Q: What chemical problem does a nanobody face on SMI1, a cell wall assembly regulator from Actinomycetes?

A: The site spans helix and loops, mixing charged and polar side chains with glycines and a few hydrophobic groups. Covering it means displacing water and making up for the hydrogen bonds lost. All structures and binding effects here are computed, not measured.

Q: The target sequence is: MALDDIHIVPGFYLLSIQDAIANCRAFATDSRWTPGWLPLFANGGGDFYVLDLSSPSGSPVRHFRIEEPEHPIEFGSLRALLTTLAEAFERGVFFVDPNGYLEMDDVVFGELATELNPDVGWWRD

The starting nanobody is: QVQLQESGGGLVQAGGSLRLSCAASGSIGGNAVRTWYRQAPGKQREWVATMDMDGGTKYASSVEGRFTLSRDNAKNTVYLQMNSLKPEDTAVYYCNLYLDMTMYWGQGTQVTVSS

Co-folded model of the target and the binder:
Amino acid sequence: MALDDIHIVPGFYLLSIQDAIANCRAFATDSRWTPGWLPLFANGGGDFYVLDLSSPSGSPVRHFRIEEPEHPIEFGSLRALLTTLAEAFERGVFFVDPNGYLEMDDVVFGELATELNPDVGWWRD
Amino acid sequence: QVQLQESGGGLVQAGGSLRLSCAASGSIGGNAVRTWYRQAPGKQREWVATMDMDGGTKYASSVEGRFTLSRDNAKNTVYLQMNSLKPEDTAVYYCNLYLDMTMYWGQGTQVTVSS
């Protein structure tokens, strides 16, 4: 089974180490990209969840969006991200639509993320 | 392999307009993300505008409202319409294509806006 067939976040797949390195190299010349960002999940179109290894206070998770100038912290750690994803699966916030795609209600996911990540400003609006 | 060719640069007076083109050769499919960057002398390369895989567009705040991206899929070409040009828009403009974890770059086209 190829890793890009396994979606853990709706629309995103887990990157292999080789593919994470390839994307680091591709984005090295993009001024919006910071050295020390390690992409973990990708949508294939230049959006990533990245582990921010450059942060002095832990390794938070950012959502890099190729069409945006700034990339906010959405989770305080990889553990926080994975805990939120696991809860989203357990509560049925993630679901499979009639066409077989993993989906979510953005509002419901935002409420869950706020509950589980109260110290992350992104979710508080 | 994908190759990119920019065209449409030149010299224009402030307040004028130019349309840049970026033609892609080869098979790119529908998954490519198309981006324009610019670089003025002595400055870092600056993001200008992106068209995502679905055709959605986003612009840097310095150009929003003045620049418009469009595409012609039959020609594998994206366009950057630049209106109300200012001297600070003077730069070499580069097109970029992101596909399959690879970024492809054009050689650049010079835009010079005289006051």

How are the mutants judged?

A: Each is compared with the reference, the best design so far. Residues are numbered sequentially along each chain, not by an antibody scheme.

Q: Is this binder improved by V33A, in CDR1?

A: It appears so, and the predicted gain is large. The starting design has no reliable binding mode, whereas the mutant settles with Ala33 against the target's Ile66. Valine's branched side chain may be too bulky for so close an approach. This mutant becomes the reference.

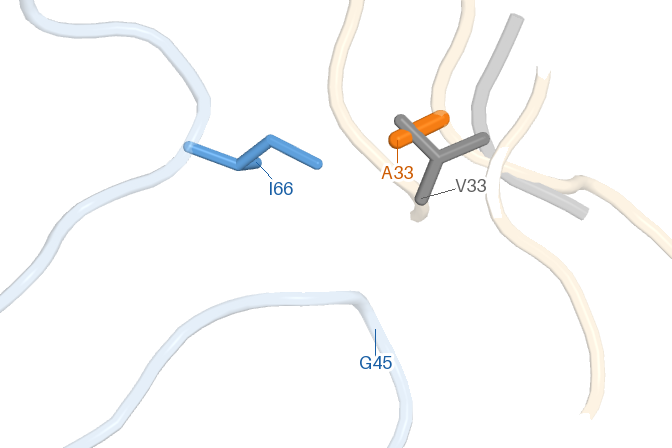
V33A beside target Gly45 and Ile66, with the old side chain gray, the new one orange and target residues blue. The close-ups each come from a single predicted structure, whose polar contacts are dashed; the text counts only contacts that most of the models share.

Q: Does Y98T, in CDR3, favour or disfavour binding?

A: It strongly disfavours predicted binding. Tyr98 hydrogen-bonds to the target's Asn23 and lies against Phe27, Gly45, Gly46 and Ile66. With threonine, no convincing complex forms. It keeps a hydroxyl, but presumably lacks the reach and broad face of the ring.

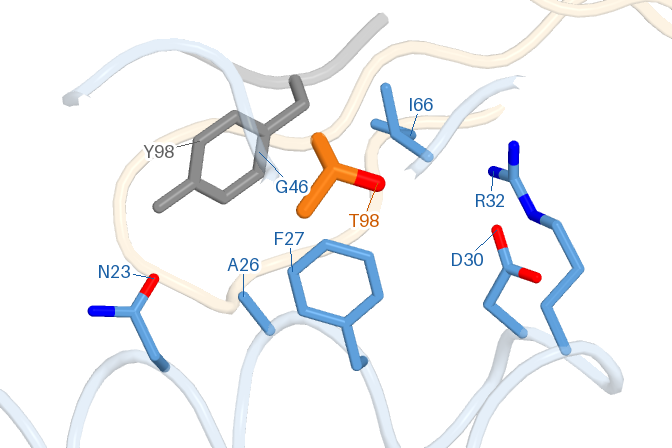
Y98T overlaid on the reference pose, near target Asn23, Phe27, Gly46 and Ile66.

Q: Can T50S, in CDR2, be regarded as beneficial?

A: No, it is predicted to be about neutral. Serine, like threonine, hydrogen-bonds to the target's Arg32 and touches Glu67, so the methyl group seems dispensable. The reference keeps Thr50.

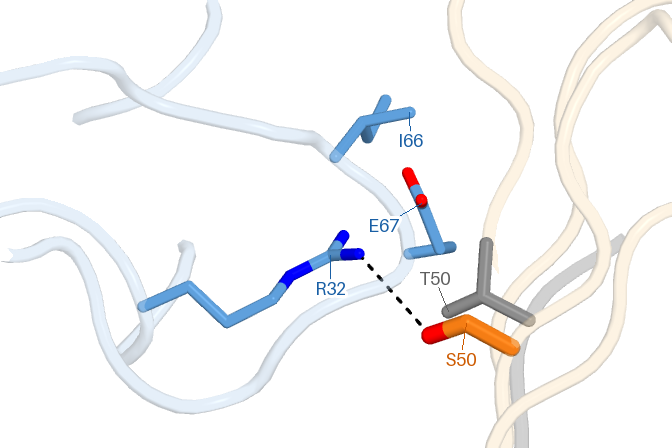
T50S with target Arg32, Ile66 and Glu67.

Q: Is T50D bad news for binding?

A: Yes, very bad news in the prediction. The hydroxyl that bonds to the target's Arg32 is gone, and the binder finds no dependable position. Aspartate might pair with arginine, but it would also put negative charge beside the target's Glu67, which may be the greater cost.

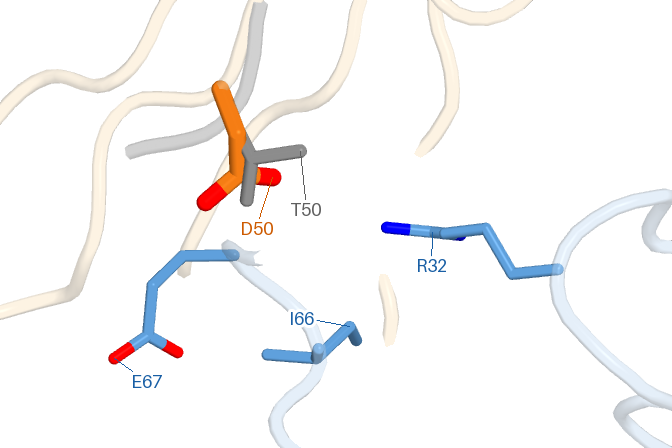
T50D with target Arg32, Ile66 and Glu67.

Q: Does T35E, in CDR1, make this a better binder?

A: No, a far worse one, as modelled. Thr35 rests against the target's Arg32 and hydrogen-bonds to it, while the glutamate mutant has no clear binding mode. The longer side chain probably does not fit, and its charge could clash with the target's Asp30.

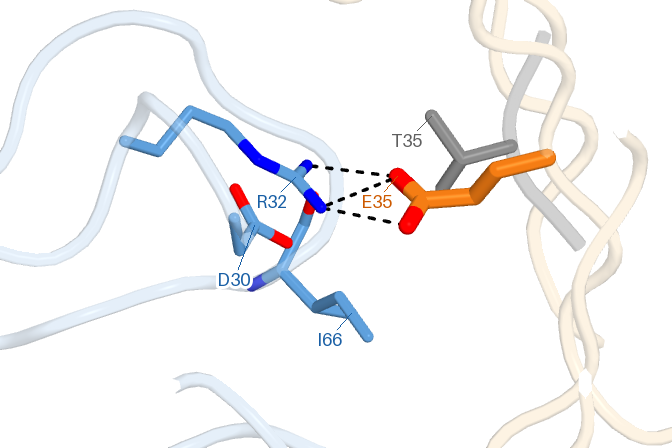
T35E with target Asp30, Arg32 and Ile66.

Q: Is the binder improved by K58Q, in CDR2?

A: It appears not; predicted binding worsens sharply. Lys58 lies along the target's Glu67 and Glu68, forming a salt bridge with the latter. Glutamine is fairly long and polar, yet gives no reliable complex, which points to the positive charge as what matters.

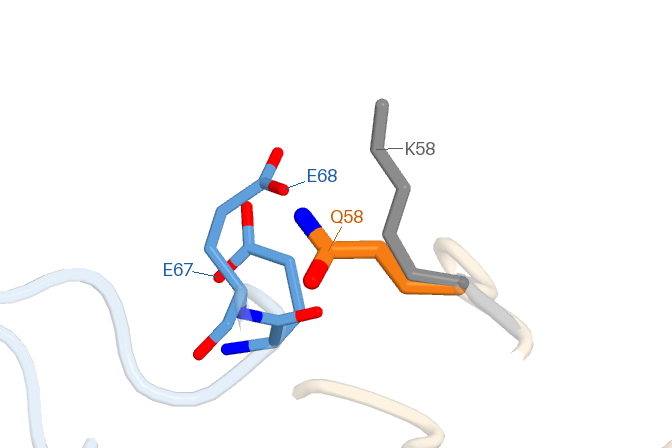
K58Q overlaid on the reference pose, by target Glu67 and Glu68.

Q: Does D52N, also in CDR2, favour or disfavour binding?

A: It favours predicted binding. Asp52 holds a negative charge close to the target's Glu67. Asn52 instead touches that glutamate and hydrogen-bonds to it. The amide is nearly the same shape but neutral and able to donate hydrogen bonds, so a likely repulsion becomes an attraction. D52N joins V33A in the reference.

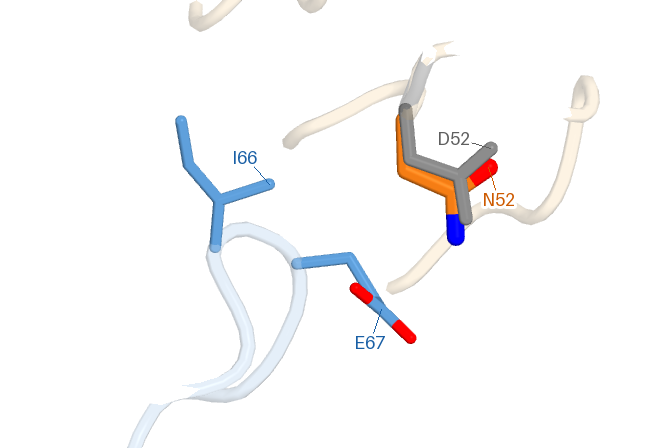
D52N with target Ile66 and Glu67.

Q: Can K58G be regarded as beneficial?

A: No, it is predicted to be highly detrimental. Glycine removes both the salt bridge to the target's Glu68 and the chain lying along the two glutamates. The binder's placement becomes uncertain, even with Asn52 present.

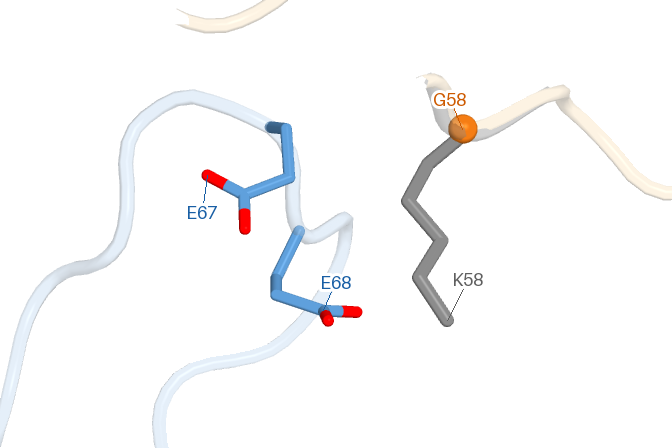
K58G overlaid on the reference pose, by target Glu67 and Glu68.

Q: Is M53S, in CDR2, bad news for binding?

A: No, the prediction is about unchanged. Met53 rests on the target's Gly45, which serine only grazes, and the binder's Trp47 also loses contact with the target's Arg32. Neither contact seems to count for much. Met53 stays.

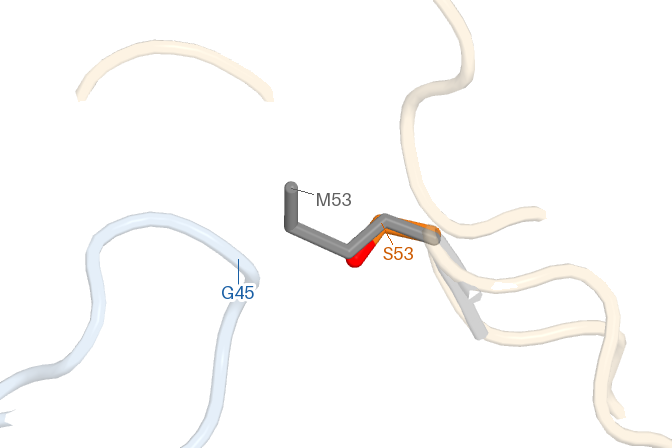
M53S with target Gly45.

Q: Do T50W and, in CDR3, M101D together make a better binder?

A: No, a much worse one is predicted, with no settled complex. In this reference, Thr50 touches the target's Glu67, and Met101 lies on a target helix at Asp19, Ala22 and Asn23. Tryptophan may crowd the first spot and aspartate may repel Asp19 at the second, but their effects cannot be separated.

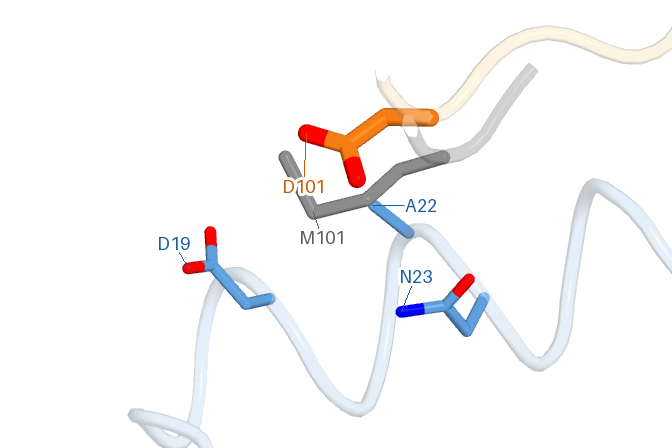
M101D overlaid on the reference pose, by target Asp19, Ala22 and Asn23.

Q: Is the binder improved by Y98K?

A: It appears not; modelled binding falls steeply. Tyrosine's bond to the target's Asn23 and its packing give way to no clear arrangement. Lysine has length, but is probably a poor match for Phe27, Ile66 and the glycines, being flexible and charged where the ring is flat and neutral.

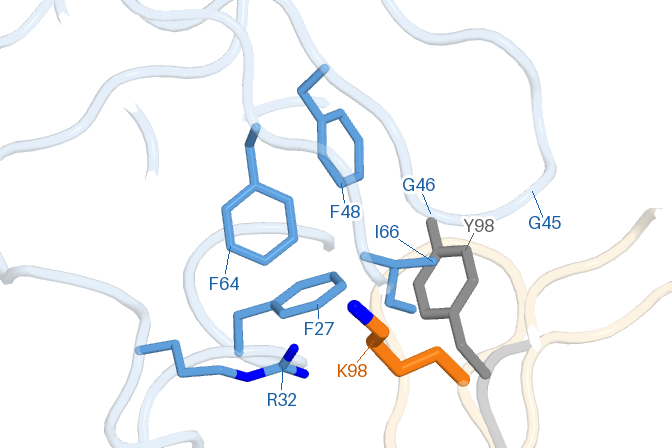
Y98K overlaid on the reference pose, among target Phe27, Gly45, Gly46 and Ile66.

Q: Does Y98D with M101R favour or disfavour binding?

A: The pair strongly disfavours predicted binding, leaving no reliable fit. Arginine could in principle pair with the target's Asp19, which Met101 touches, but aspartate removes the ring from Phe27 and Ile66. Losing Tyr98 could suffice, so this says little about Arg101.

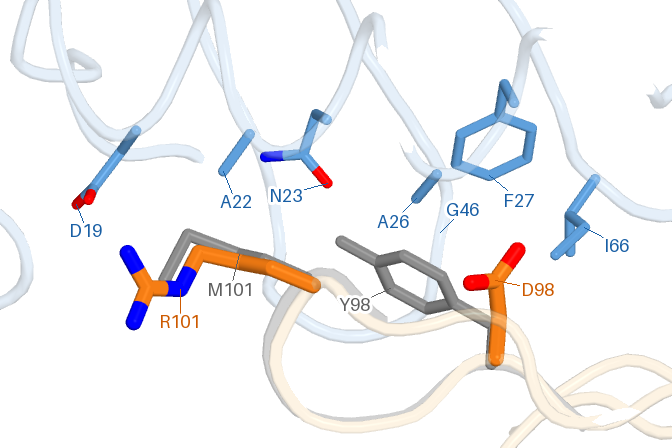
Y98D and M101R overlaid on the reference pose, near target Asp19, Asn23, Phe27 and Ile66.

Q: Can K58D be regarded as beneficial?

A: No, it is computed to be severely detrimental, and the binder no longer docks convincingly. The lysine that pairs with the target's Glu68 becomes an acid facing two acids. Repulsion is plausible, though the neutral replacements suggest that losing the positive charge is enough.

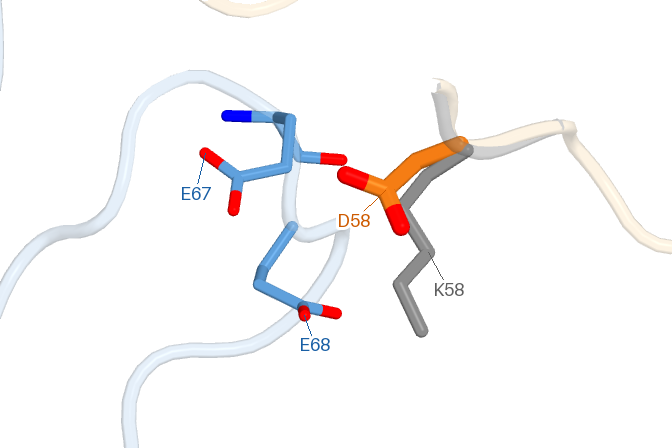
K58D overlaid on the reference pose, by target Glu67 and Glu68.

Q: Is Y98P bad news for binding?

A: Yes, the predicted loss is large, with no well-defined complex. Proline's small ring cannot be expected to span the target from Asn23 to Ile66 as tyrosine does, and it may also distort the start of CDR3.

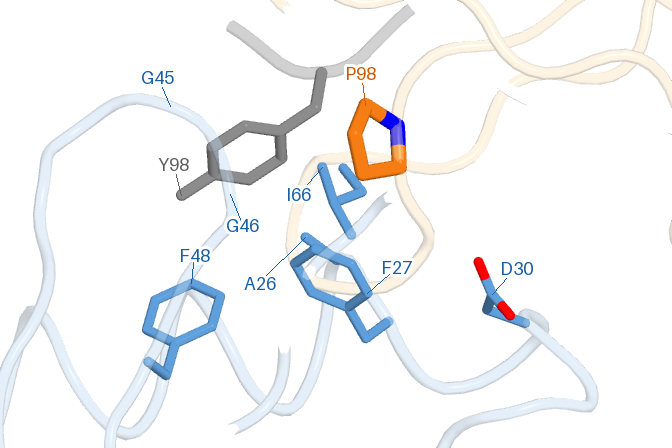
Y98P overlaid on the reference pose, near target Phe27, Gly45, Gly46 and Ile66.

Q: Does M101T make this a better binder?

A: No, a worse one by prediction. Threonine still touches the target's Asp19, Ala22 and Asn23, so the contacts do not readily explain the drop. The binder's Trp47 leaves the target's Arg32, but it does so harmlessly in M53S. Perhaps the longer, flexible methionine moulds better to the helix.

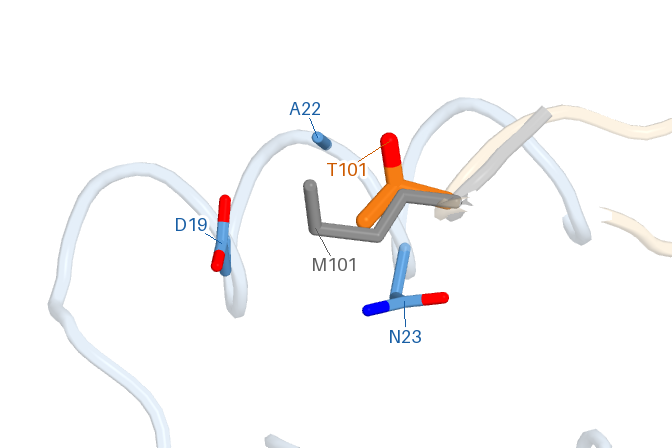
M101T with target Asp19, Ala22 and Asn23.

Q: Is the binder improved by G56A, in CDR2, combined with Y98V?

A: It appears not; predicted binding is far weaker and the placement uncertain. Gly56 has no lasting contact to lose, whereas valine gives up tyrosine's aromatic face and its bond to the target's Asn23. That is the likelier cause, though G56A is not tested alone.

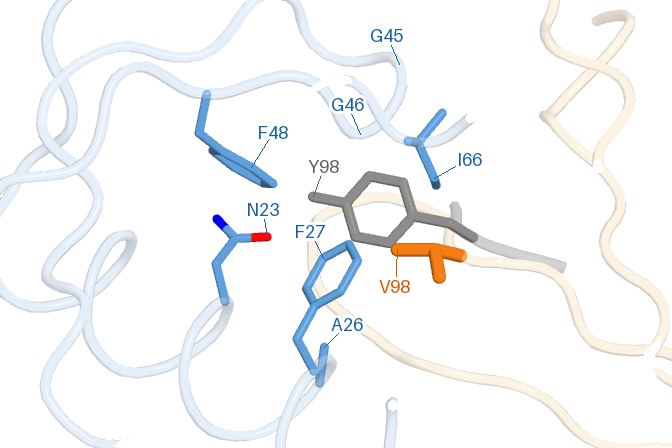
Y98V overlaid on the reference pose, near target Asn23, Phe27, Gly45, Gly46 and Ile66.

Q: Does A33L with Y98H favour or disfavour binding?

A: It heavily disfavours modelled binding, and no trustworthy complex emerges. Both Ala33 and Tyr98 touch the target's Ile66. Leucine adds bulk where even valine seems too large, while histidine offers a smaller, more polar ring. Either could be responsible.

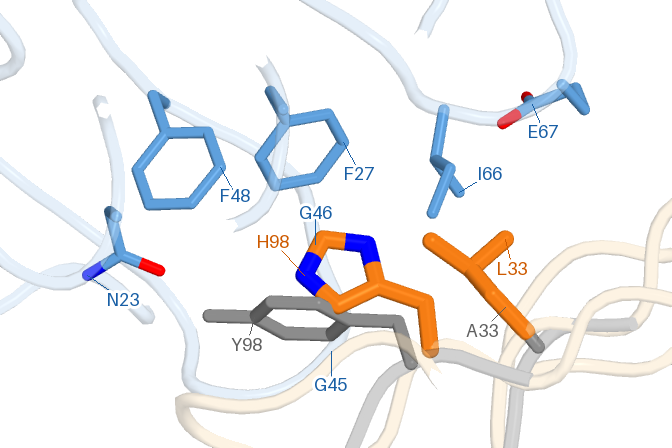
A33L and Y98H overlaid on the reference pose, near target Asn23, Phe27 and Ile66.

Q: Can G56R together with K58R be regarded as beneficial?

A: Yes, the pair is predicted to be beneficial. Where Gly56 makes no regular contact, Arg56 lies against the target's Glu67 and forms a salt bridge with it. Arg58 keeps lysine's contacts with both glutamates, including the bridge to Glu68, although the binder's Trp47 loses its contact with the target's Arg32. The added bridge is a plausible source of the gain, but neither mutation is tested alone. Both enter the reference.

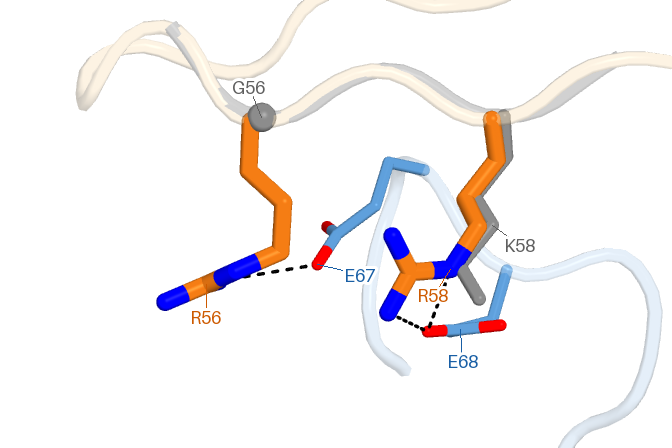
G56R and K58R with target Glu67 and Glu68.

Q: Which design is best overall?

A: The one carrying V33A, D52N, G56R and K58R. It is predicted to bind far better than the start, with a confidently modelled interface.

Its sequence is: QVQLQESGGGLVQAGGSLRLSCAASGSIGGNAARTWYRQAPGKQREWVATMNMDGRTRYASSVEGRFTLSRDNAKNTVYLQMNSLKPEDTAVYYCNLYLDMTMYWGQGTQVTVSS

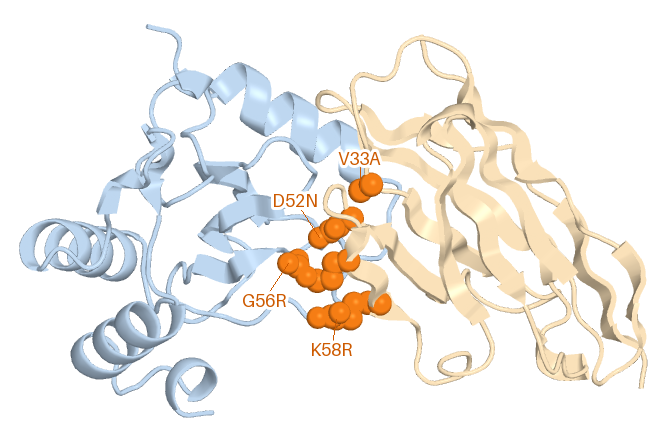
The whole final complex, with the target pale blue, the binder pale orange and side chains that differ from the start as orange spheres.

Q: What does this target want from a binder?

A: The predictions favour tyrosine at binder position 98, covering the target's Phe27, Gly45, Gly46 and Ile66 and bonding to Asn23, with a small alanine at 33 beside Ile66. Facing the target's Glu67 and Glu68, they favour a positive charge at 58 and a neutral amide at 52, and do best with arginines at both 56 and 58. Near the target's Arg32, small hydroxyl side chains suit: threonine at 35, and threonine or serine at 50. Methionine is preferred to threonine at 101, while 53 tolerates serine.

The binder's Tyr37, Trp47, Asn96, Met103 and Trp105 also contact the target in the final model, but their preferences are untested. The predictions argue against replacing Tyr98, adding bulk at 33, removing the positive charge at 58, and placing acids at 35, 50, 52 or 58.